The target is a DUF2493 domain-containing protein.

Target sequence: MFTVIVTGSRDLEDEQKVFRALEDIWATTEGPLFIRHGDCPTGADRFASIYCDFGNEDVYEIKHPADWDQHGKAAGPIRNREMAQAGADLCLAFPLGESRGTWNCVNECKKAGIPVKVIE

Starting minibinder sequence: MVEVRVLVPRDPEKPEYMVIVPLESGEFEYLVVPAEDIEGGEEVERAGRRELRILFASPEEAQRWLRELRERARRR

Every structure and outcome here reflects a computed view of the interface, and none comes from a laboratory measurement.

Problem: Is predicted binding to the target preserved, improved, or reduced following Y30S, in the binder's third strand?

Solution: Reduced. Serine keeps a hydroxyl but gives up the aromatic ring, so packing surface may be lost. Neither version is placed reliably on the target, however, so no contact can be blamed. The starting design remains the parent sequence, the best so far and the basis of the next trial.

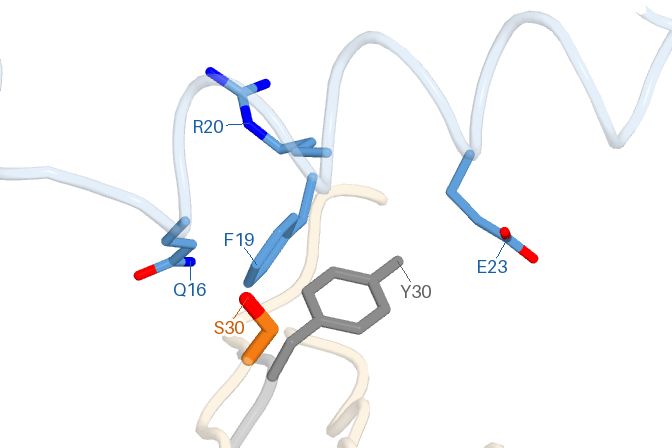
Binder substitution Y30S, with the old side chain in gray, the new one in orange, and target Q16, F19, R20 and E23 in blue. In every panel, a dashed line is a polar contact in that particular model; the text goes by what most predictions agree on, which may be fewer bonds.

Problem: Is the Y30T variant a weaker or stronger partner for the target?

Solution: Weaker, by prediction. Threonine generally suits a strand, which suggests that strand preference alone cannot replace tyrosine's bulk. The binding geometry is uncertain before and after.

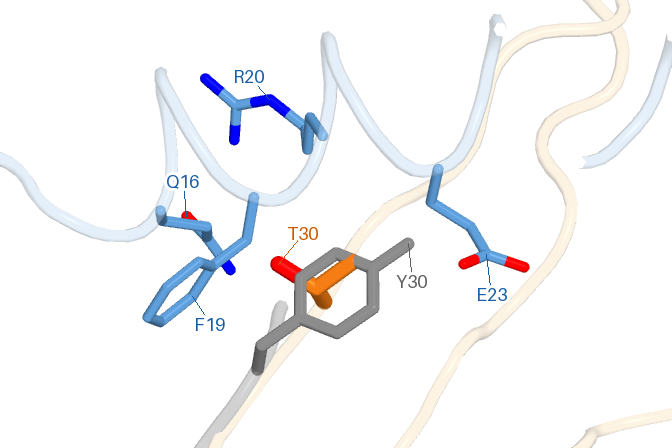
Y30T on the binder, with target Q16, F19, R20 and E23.

Problem: Rank the binder carrying P9V, E29L and Y30R against the parent sequence: which is predicted to bind more strongly?

Solution: The parent sequence. A loop loses its rigid proline, while the third strand sheds a negative charge and gains a positive one. With no dependable complex for either design, the cause stays open.

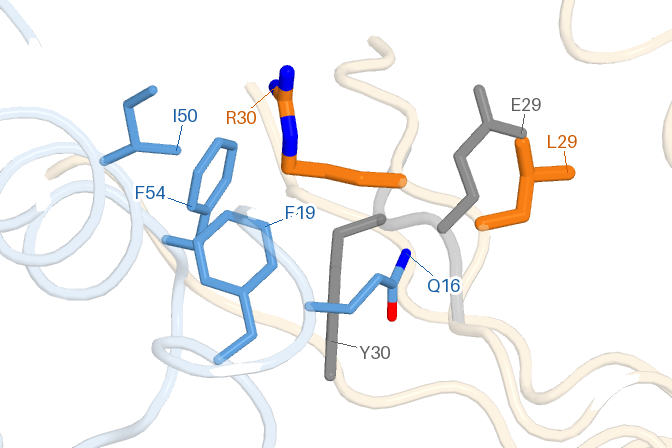
Y30R and E29L with target Q16, F19, I50 and F54, the old binder superimposed on the new pose.

Problem: Does K14Q, in a binder loop, help or hurt predicted binding?

Solution: Neither. Glutamine removes the charge but remains long and polar, and the binder still finds no settled position. The parent sequence keeps K14.

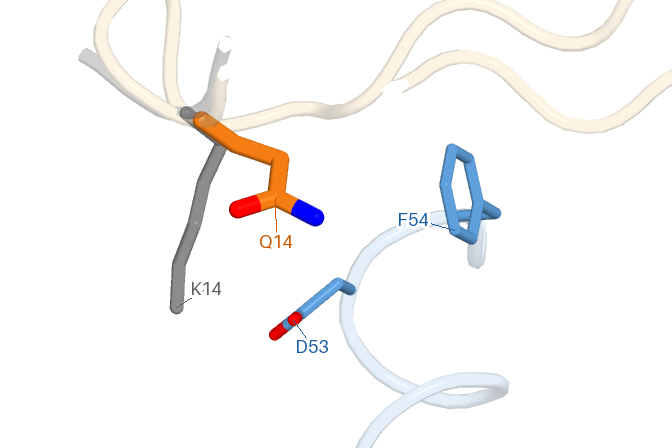
K14Q on the binder, with target D53 and F54.

Problem: Were the binder to carry P9F, K14V and M18F, how would it fare relative to the parent sequence?

Solution: Worse, the prediction says. Two loop positions become more hydrophobic and the second strand gains a ring. The added nonpolar surface yields no clear docking arrangement, so contacts cannot explain the decline.

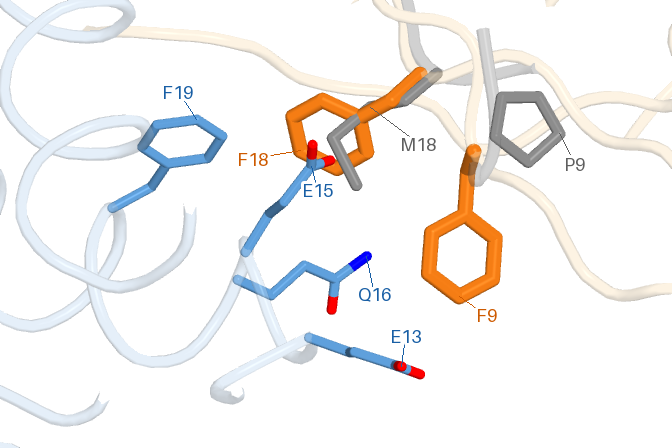
M18F and P9F with target E13, E15, Q16 and F19, the old binder superimposed on the new pose.

Problem: Is modelled binding preserved, improved, or reduced following R10K, M18Y and Y30I in the binder?

Solution: Reduced. The loop keeps its positive charge, the second strand gains an aromatic ring, and the third loses one. Again there is no trustworthy interface to inspect, though every trial replacing binder Y30 has so far fallen behind.

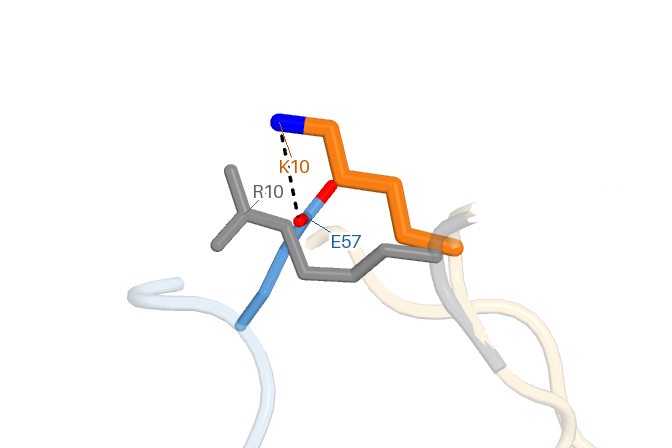
R10K with target E57, the old binder superimposed on the new pose.

Problem: Is the variant with L7F, V8L and A47R a weaker or stronger partner for the target?

Solution: Far stronger, by prediction, and a well-defined complex emerges where there was none. In a binder loop, R47 lies against target W26 and hydrogen-bonds to the backbones of target W26 and T29, while its own backbone bonds to target N56. Arginine offers a long stem for packing and a tip rich in hydrogen-bond donors, both beyond alanine's means.

On the binder's first strand, F7 rests against target E23 and F54, and the neighboring loop residue L8 just grazes that F54. The arginine is a plausible contributor, but this trial cannot divide the credit. All three substitutions enter the parent sequence.

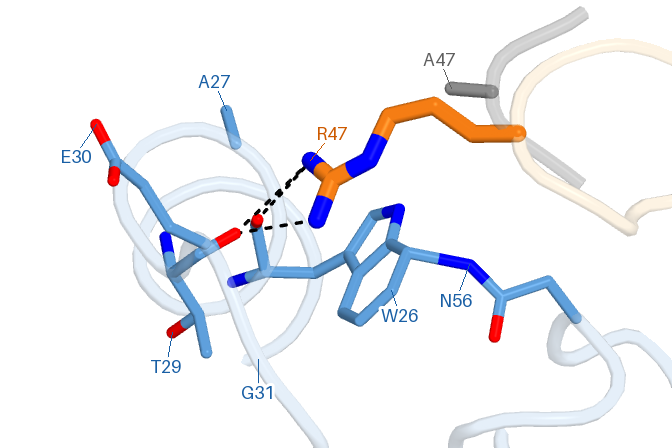
A47R on the binder, with target W26, A27, T29, E30, G31 and N56.

Problem: Rank the binder carrying Y17F, Y30F and R49E against this new parent sequence: which is expected to bind more strongly?

Solution: The parent sequence, by a wide margin. There, R49 on the binder's fifth strand forms a salt bridge with target E23 and hydrogen-bonds to target Y51 and the F54 backbone. Glutamate would set acid against acid, which may be why the variant has no reliable placement. The two lost tyrosine hydroxyls could also matter.

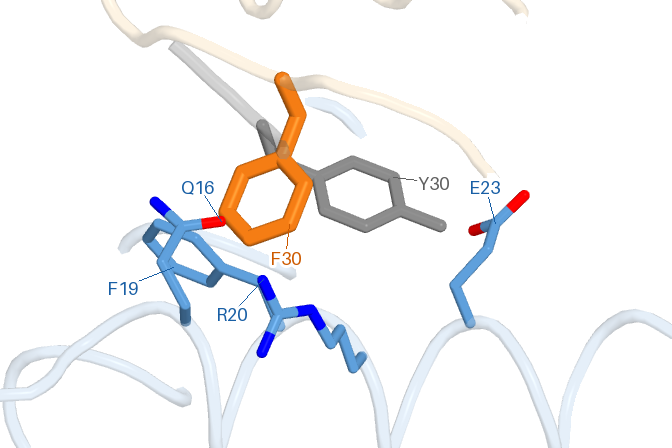
Y30F with target Q16, F19, R20 and E23, the variant superimposed on the parent's pose.

Problem: Does Y30V help or hurt the binder's predicted affinity?

Solution: It hurts greatly. Binder Y30 lies across the target's helical residues F19, R20 and E23, and its backbone bonds to target Q16. With valine, the docking becomes uncertain. A short, branched side chain probably cannot cover the surface that the ring spans.

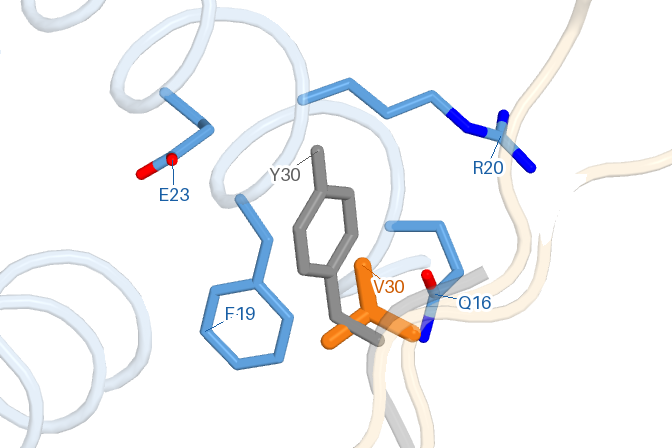
Y30V with target Q16, F19, R20 and E23, the variant superimposed on the parent's pose.

Problem: Were the binder to carry K14Y, E45N and G48Y, how would it fare relative to the parent sequence?

Solution: Much worse in the prediction, with no settled complex. Binder K14 touches target D53 and F54 and forms a salt bridge with the aspartate, which tyrosine cannot do. Binder G48 skims target N56 and E57, and a ring might crowd or distort its loop. E45, on the binder's fourth strand, has no consistent target contact to lose.

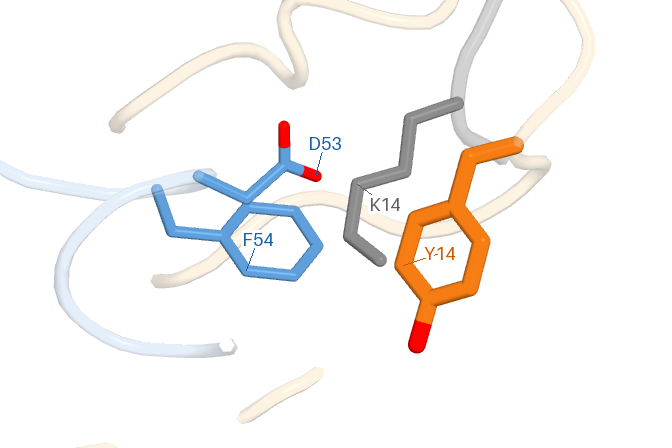
K14Y on the binder, with target D53 and F54.

Problem: Is computed binding preserved, improved, or reduced following L8E, E45L and R47V in the binder?

Solution: Sharply reduced, and the interface is no longer well defined. Valine's side chain cannot reproduce the hydrogen bonds from binder R47 to the target backbone at W26 and T29. L8E also puts a charge where leucine brushes target F54. Either could contribute, and E45L is not tested separately.

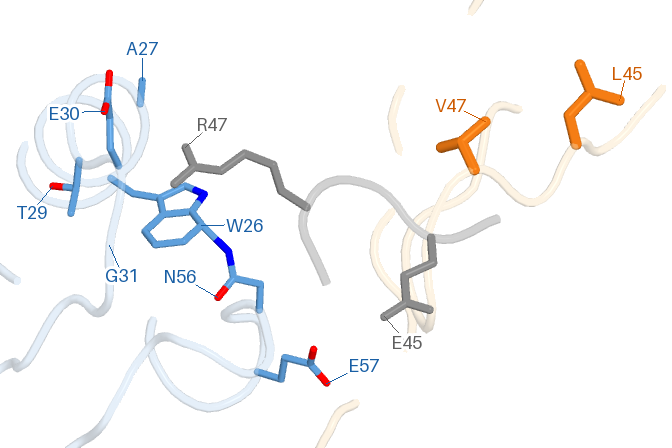
R47V and E45L with target W26, A27, T29, E30, G31, N56 and E57, the variant superimposed on the parent's pose.

Problem: Is the variant with F28Y, Y30D and R49I a weaker or stronger partner for the target?

Solution: Far weaker, as modelled, with no dependable docking. Y30D replaces the ring beside target E23 with an acid, and R49I removes the charge that pairs with that same glutamate. Binder F28 bonds to target R20 through its backbone, so its substitution seems the least likely cause.

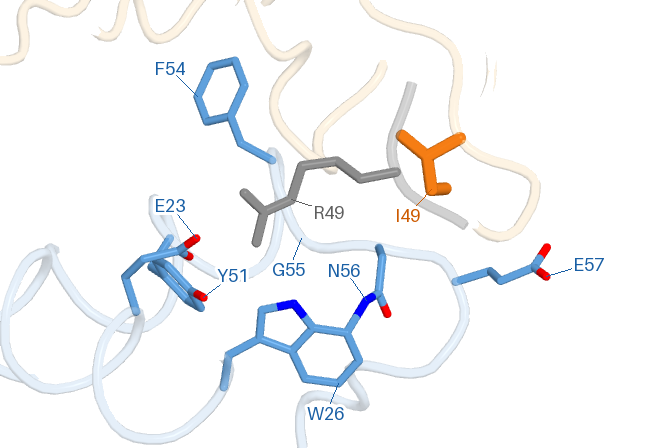
R49I with target E23, W26, Y51, F54, G55, N56 and E57, the variant superimposed on the parent's pose.

Problem: Rank R49A against the parent sequence: which is predicted to bind the target more strongly?

Solution: The parent sequence, by far. Alanine can supply neither the salt bridge to target E23 nor the hydrogen bonds to target Y51 and the F54 backbone, and the binder's position becomes uncertain. This trial isolates binder R49 and suggests that losing its reach and charge is damaging even without introducing repulsion.

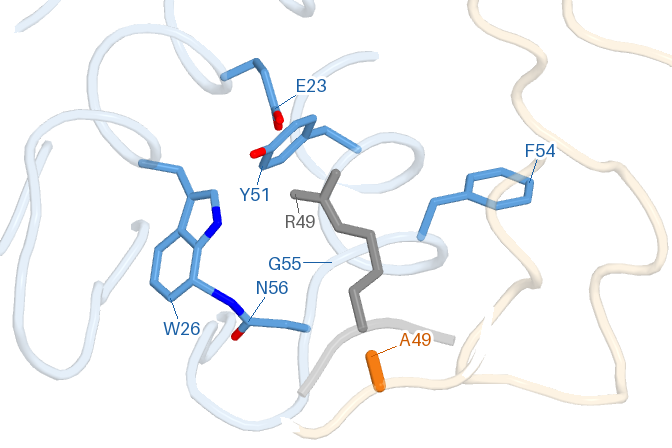
R49A with target E23, W26, Y51, F54, G55 and N56, the variant superimposed on the parent's pose.

Problem: Does combining F7M, K14E and F28L in the binder help or hurt predicted binding?

Solution: It hurts badly, although a defined complex survives. Binder E14 now sits close to target D53, turning a salt bridge into a meeting of like charges, the likeliest of the possible causes. Binder M7 keeps contact with target F54 but not E23, and binder L28 preserves the backbone bond to target R20. Elsewhere, binder R49 gains packing against target W26 and loses its bond to the target's F54 backbone.

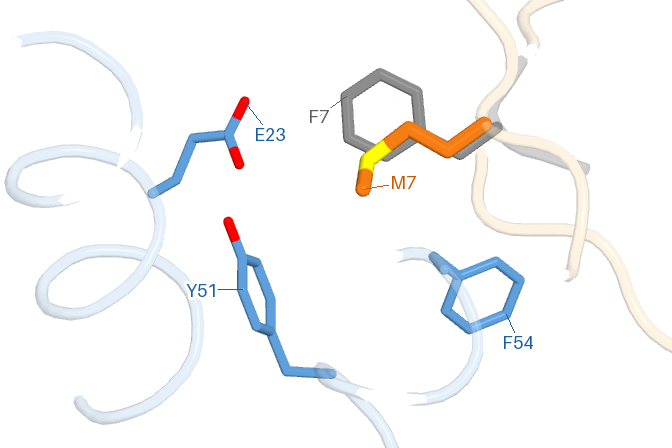
F7M on the binder, with target E23, Y51 and F54.

Problem: Were the binder to carry Y17V, Y30S and P34V, how would it fare relative to the parent sequence?

Solution: It is expected to fare much worse, and it cannot be placed reliably. Binder Y17 only brushes target F54, and binder P34 has no lasting contact. Suspicion therefore falls on losing the Y30 ring from target F19, R20 and E23, consistent with Y30V, though effects on the binder's strands remain possible.

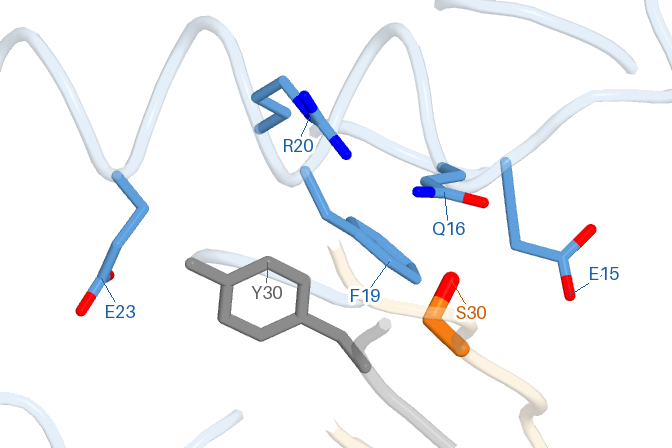
Y30S on the binder, with target E15, Q16, F19, R20 and E23.

Problem: Is predicted binding preserved, improved, or reduced following P9K, Y17F and E29H in the binder?

Solution: Greatly reduced, leaving no clear binding geometry. In the parent sequence, P9 rests on target F54 and E29 on target Q16. A flexible, charged lysine may suit that aromatic surface less well than proline's compact ring, but its effect cannot be separated from the other two.

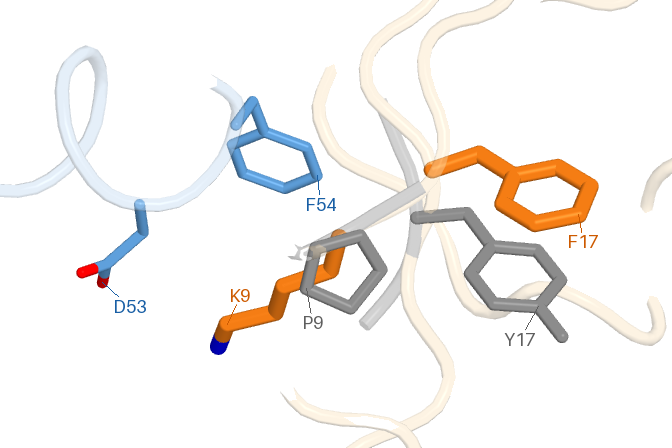
P9K and Y17F on the binder, with target D53 and F54.

Problem: Is the variant with E16F, Y30F and R47Q a weaker or stronger partner for the target?

Solution: Much weaker, the prediction suggests, though it still docks. Binder F30 retains the tyrosine's contacts, and binder F16 grazes target F54 as the glutamate does. Binder Q47 still meets target W26 and N56 but lacks the bonds to the target backbone at W26 and T29, perhaps because glutamine is shorter. That loss may matter, as may two others: binder F7 leaves target E23, and binder K14 leaves target F54.

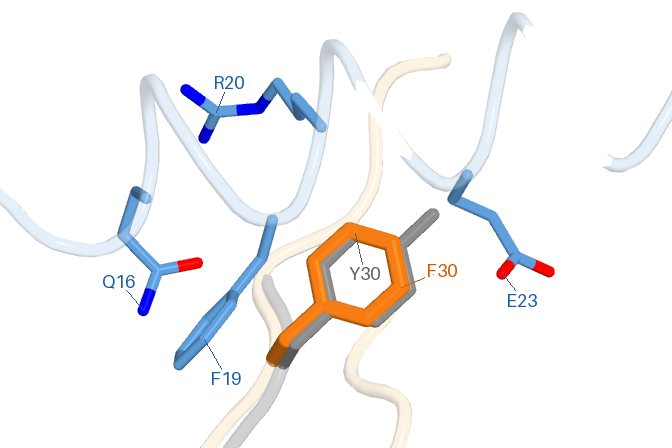
Y30F on the binder, with target Q16, F19, R20 and E23.

Problem: Rank F7L against the parent sequence: which is predicted to bind the target more strongly?

Solution: The variant, by a large margin. Leucine keeps the packing against target F54 and gives up contact with target E23. Binder R5 now forms a salt bridge with that glutamate, binder M18 meets target Y51, and binder R47 pairs with target D58. In exchange, binder R10 leaves target G55, and the hydrogen bonds from the binder's R47 backbone to target N56 and from binder R49 to the target's F54 backbone disappear.

The smaller side chain plausibly lets its neighbors settle into better charge pairings. F7L is carried forward, restoring the starting residue.

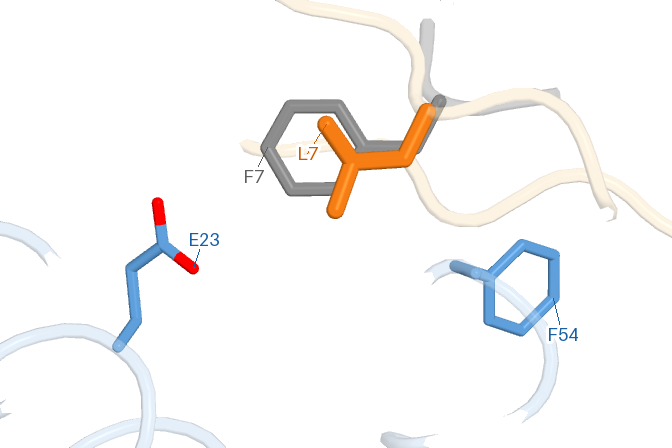
F7L on the binder, with target E23 and F54.

The best design overall differs from the start only by V8L and A47R, a pair that gives far better predicted binding and a confidently modelled interface.

Final sequence: MVEVRVLLPRDPEKPEYMVIVPLESGEFEYLVVPAEDIEGGEEVERRGRRELRILFASPEEAQRWLRELRERARRR

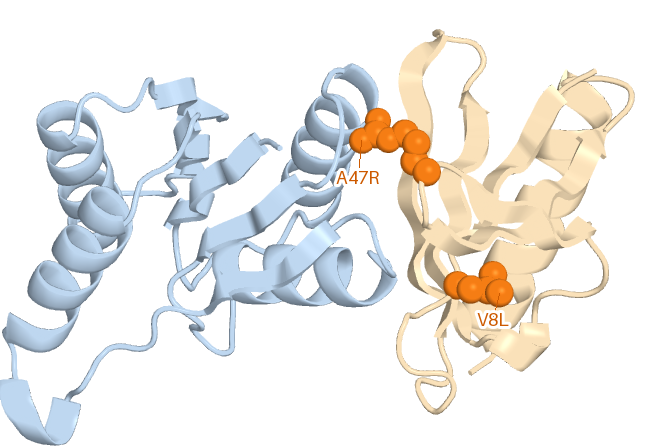
The whole final complex, with the target in pale blue, the binder in pale orange, and the side chains changed by V8L and A47R as orange spheres.

What does this target want from a binder? The predictions favor long, positively charged side chains facing its acids: binder R5 and R49 at target E23, binder K14 at target D53, and binder R47 at target D58. R47 and R49 also lie against target W26 and donate hydrogen bonds, with R49 supported directly by a single substitution.

They also favor nonpolar cover for the target's aromatic residues. Binder L7, P9 and M18 gather around target F54, with leucine preferred to phenylalanine at position 7, while binder M18, Y30 and V32 cover target F19. Position 30 appears to need a large ring. The backbones of binder L8, R10, G48 and R50 add hydrogen bonds along target D53, N56 and E57.

The predictions disfavor shrinking binder Y30 or R49. Less certainly, since these substitutions come in groups, they argue against acids at binder positions 14 and 49, shorter side chains at 47, and bulk in place of G48.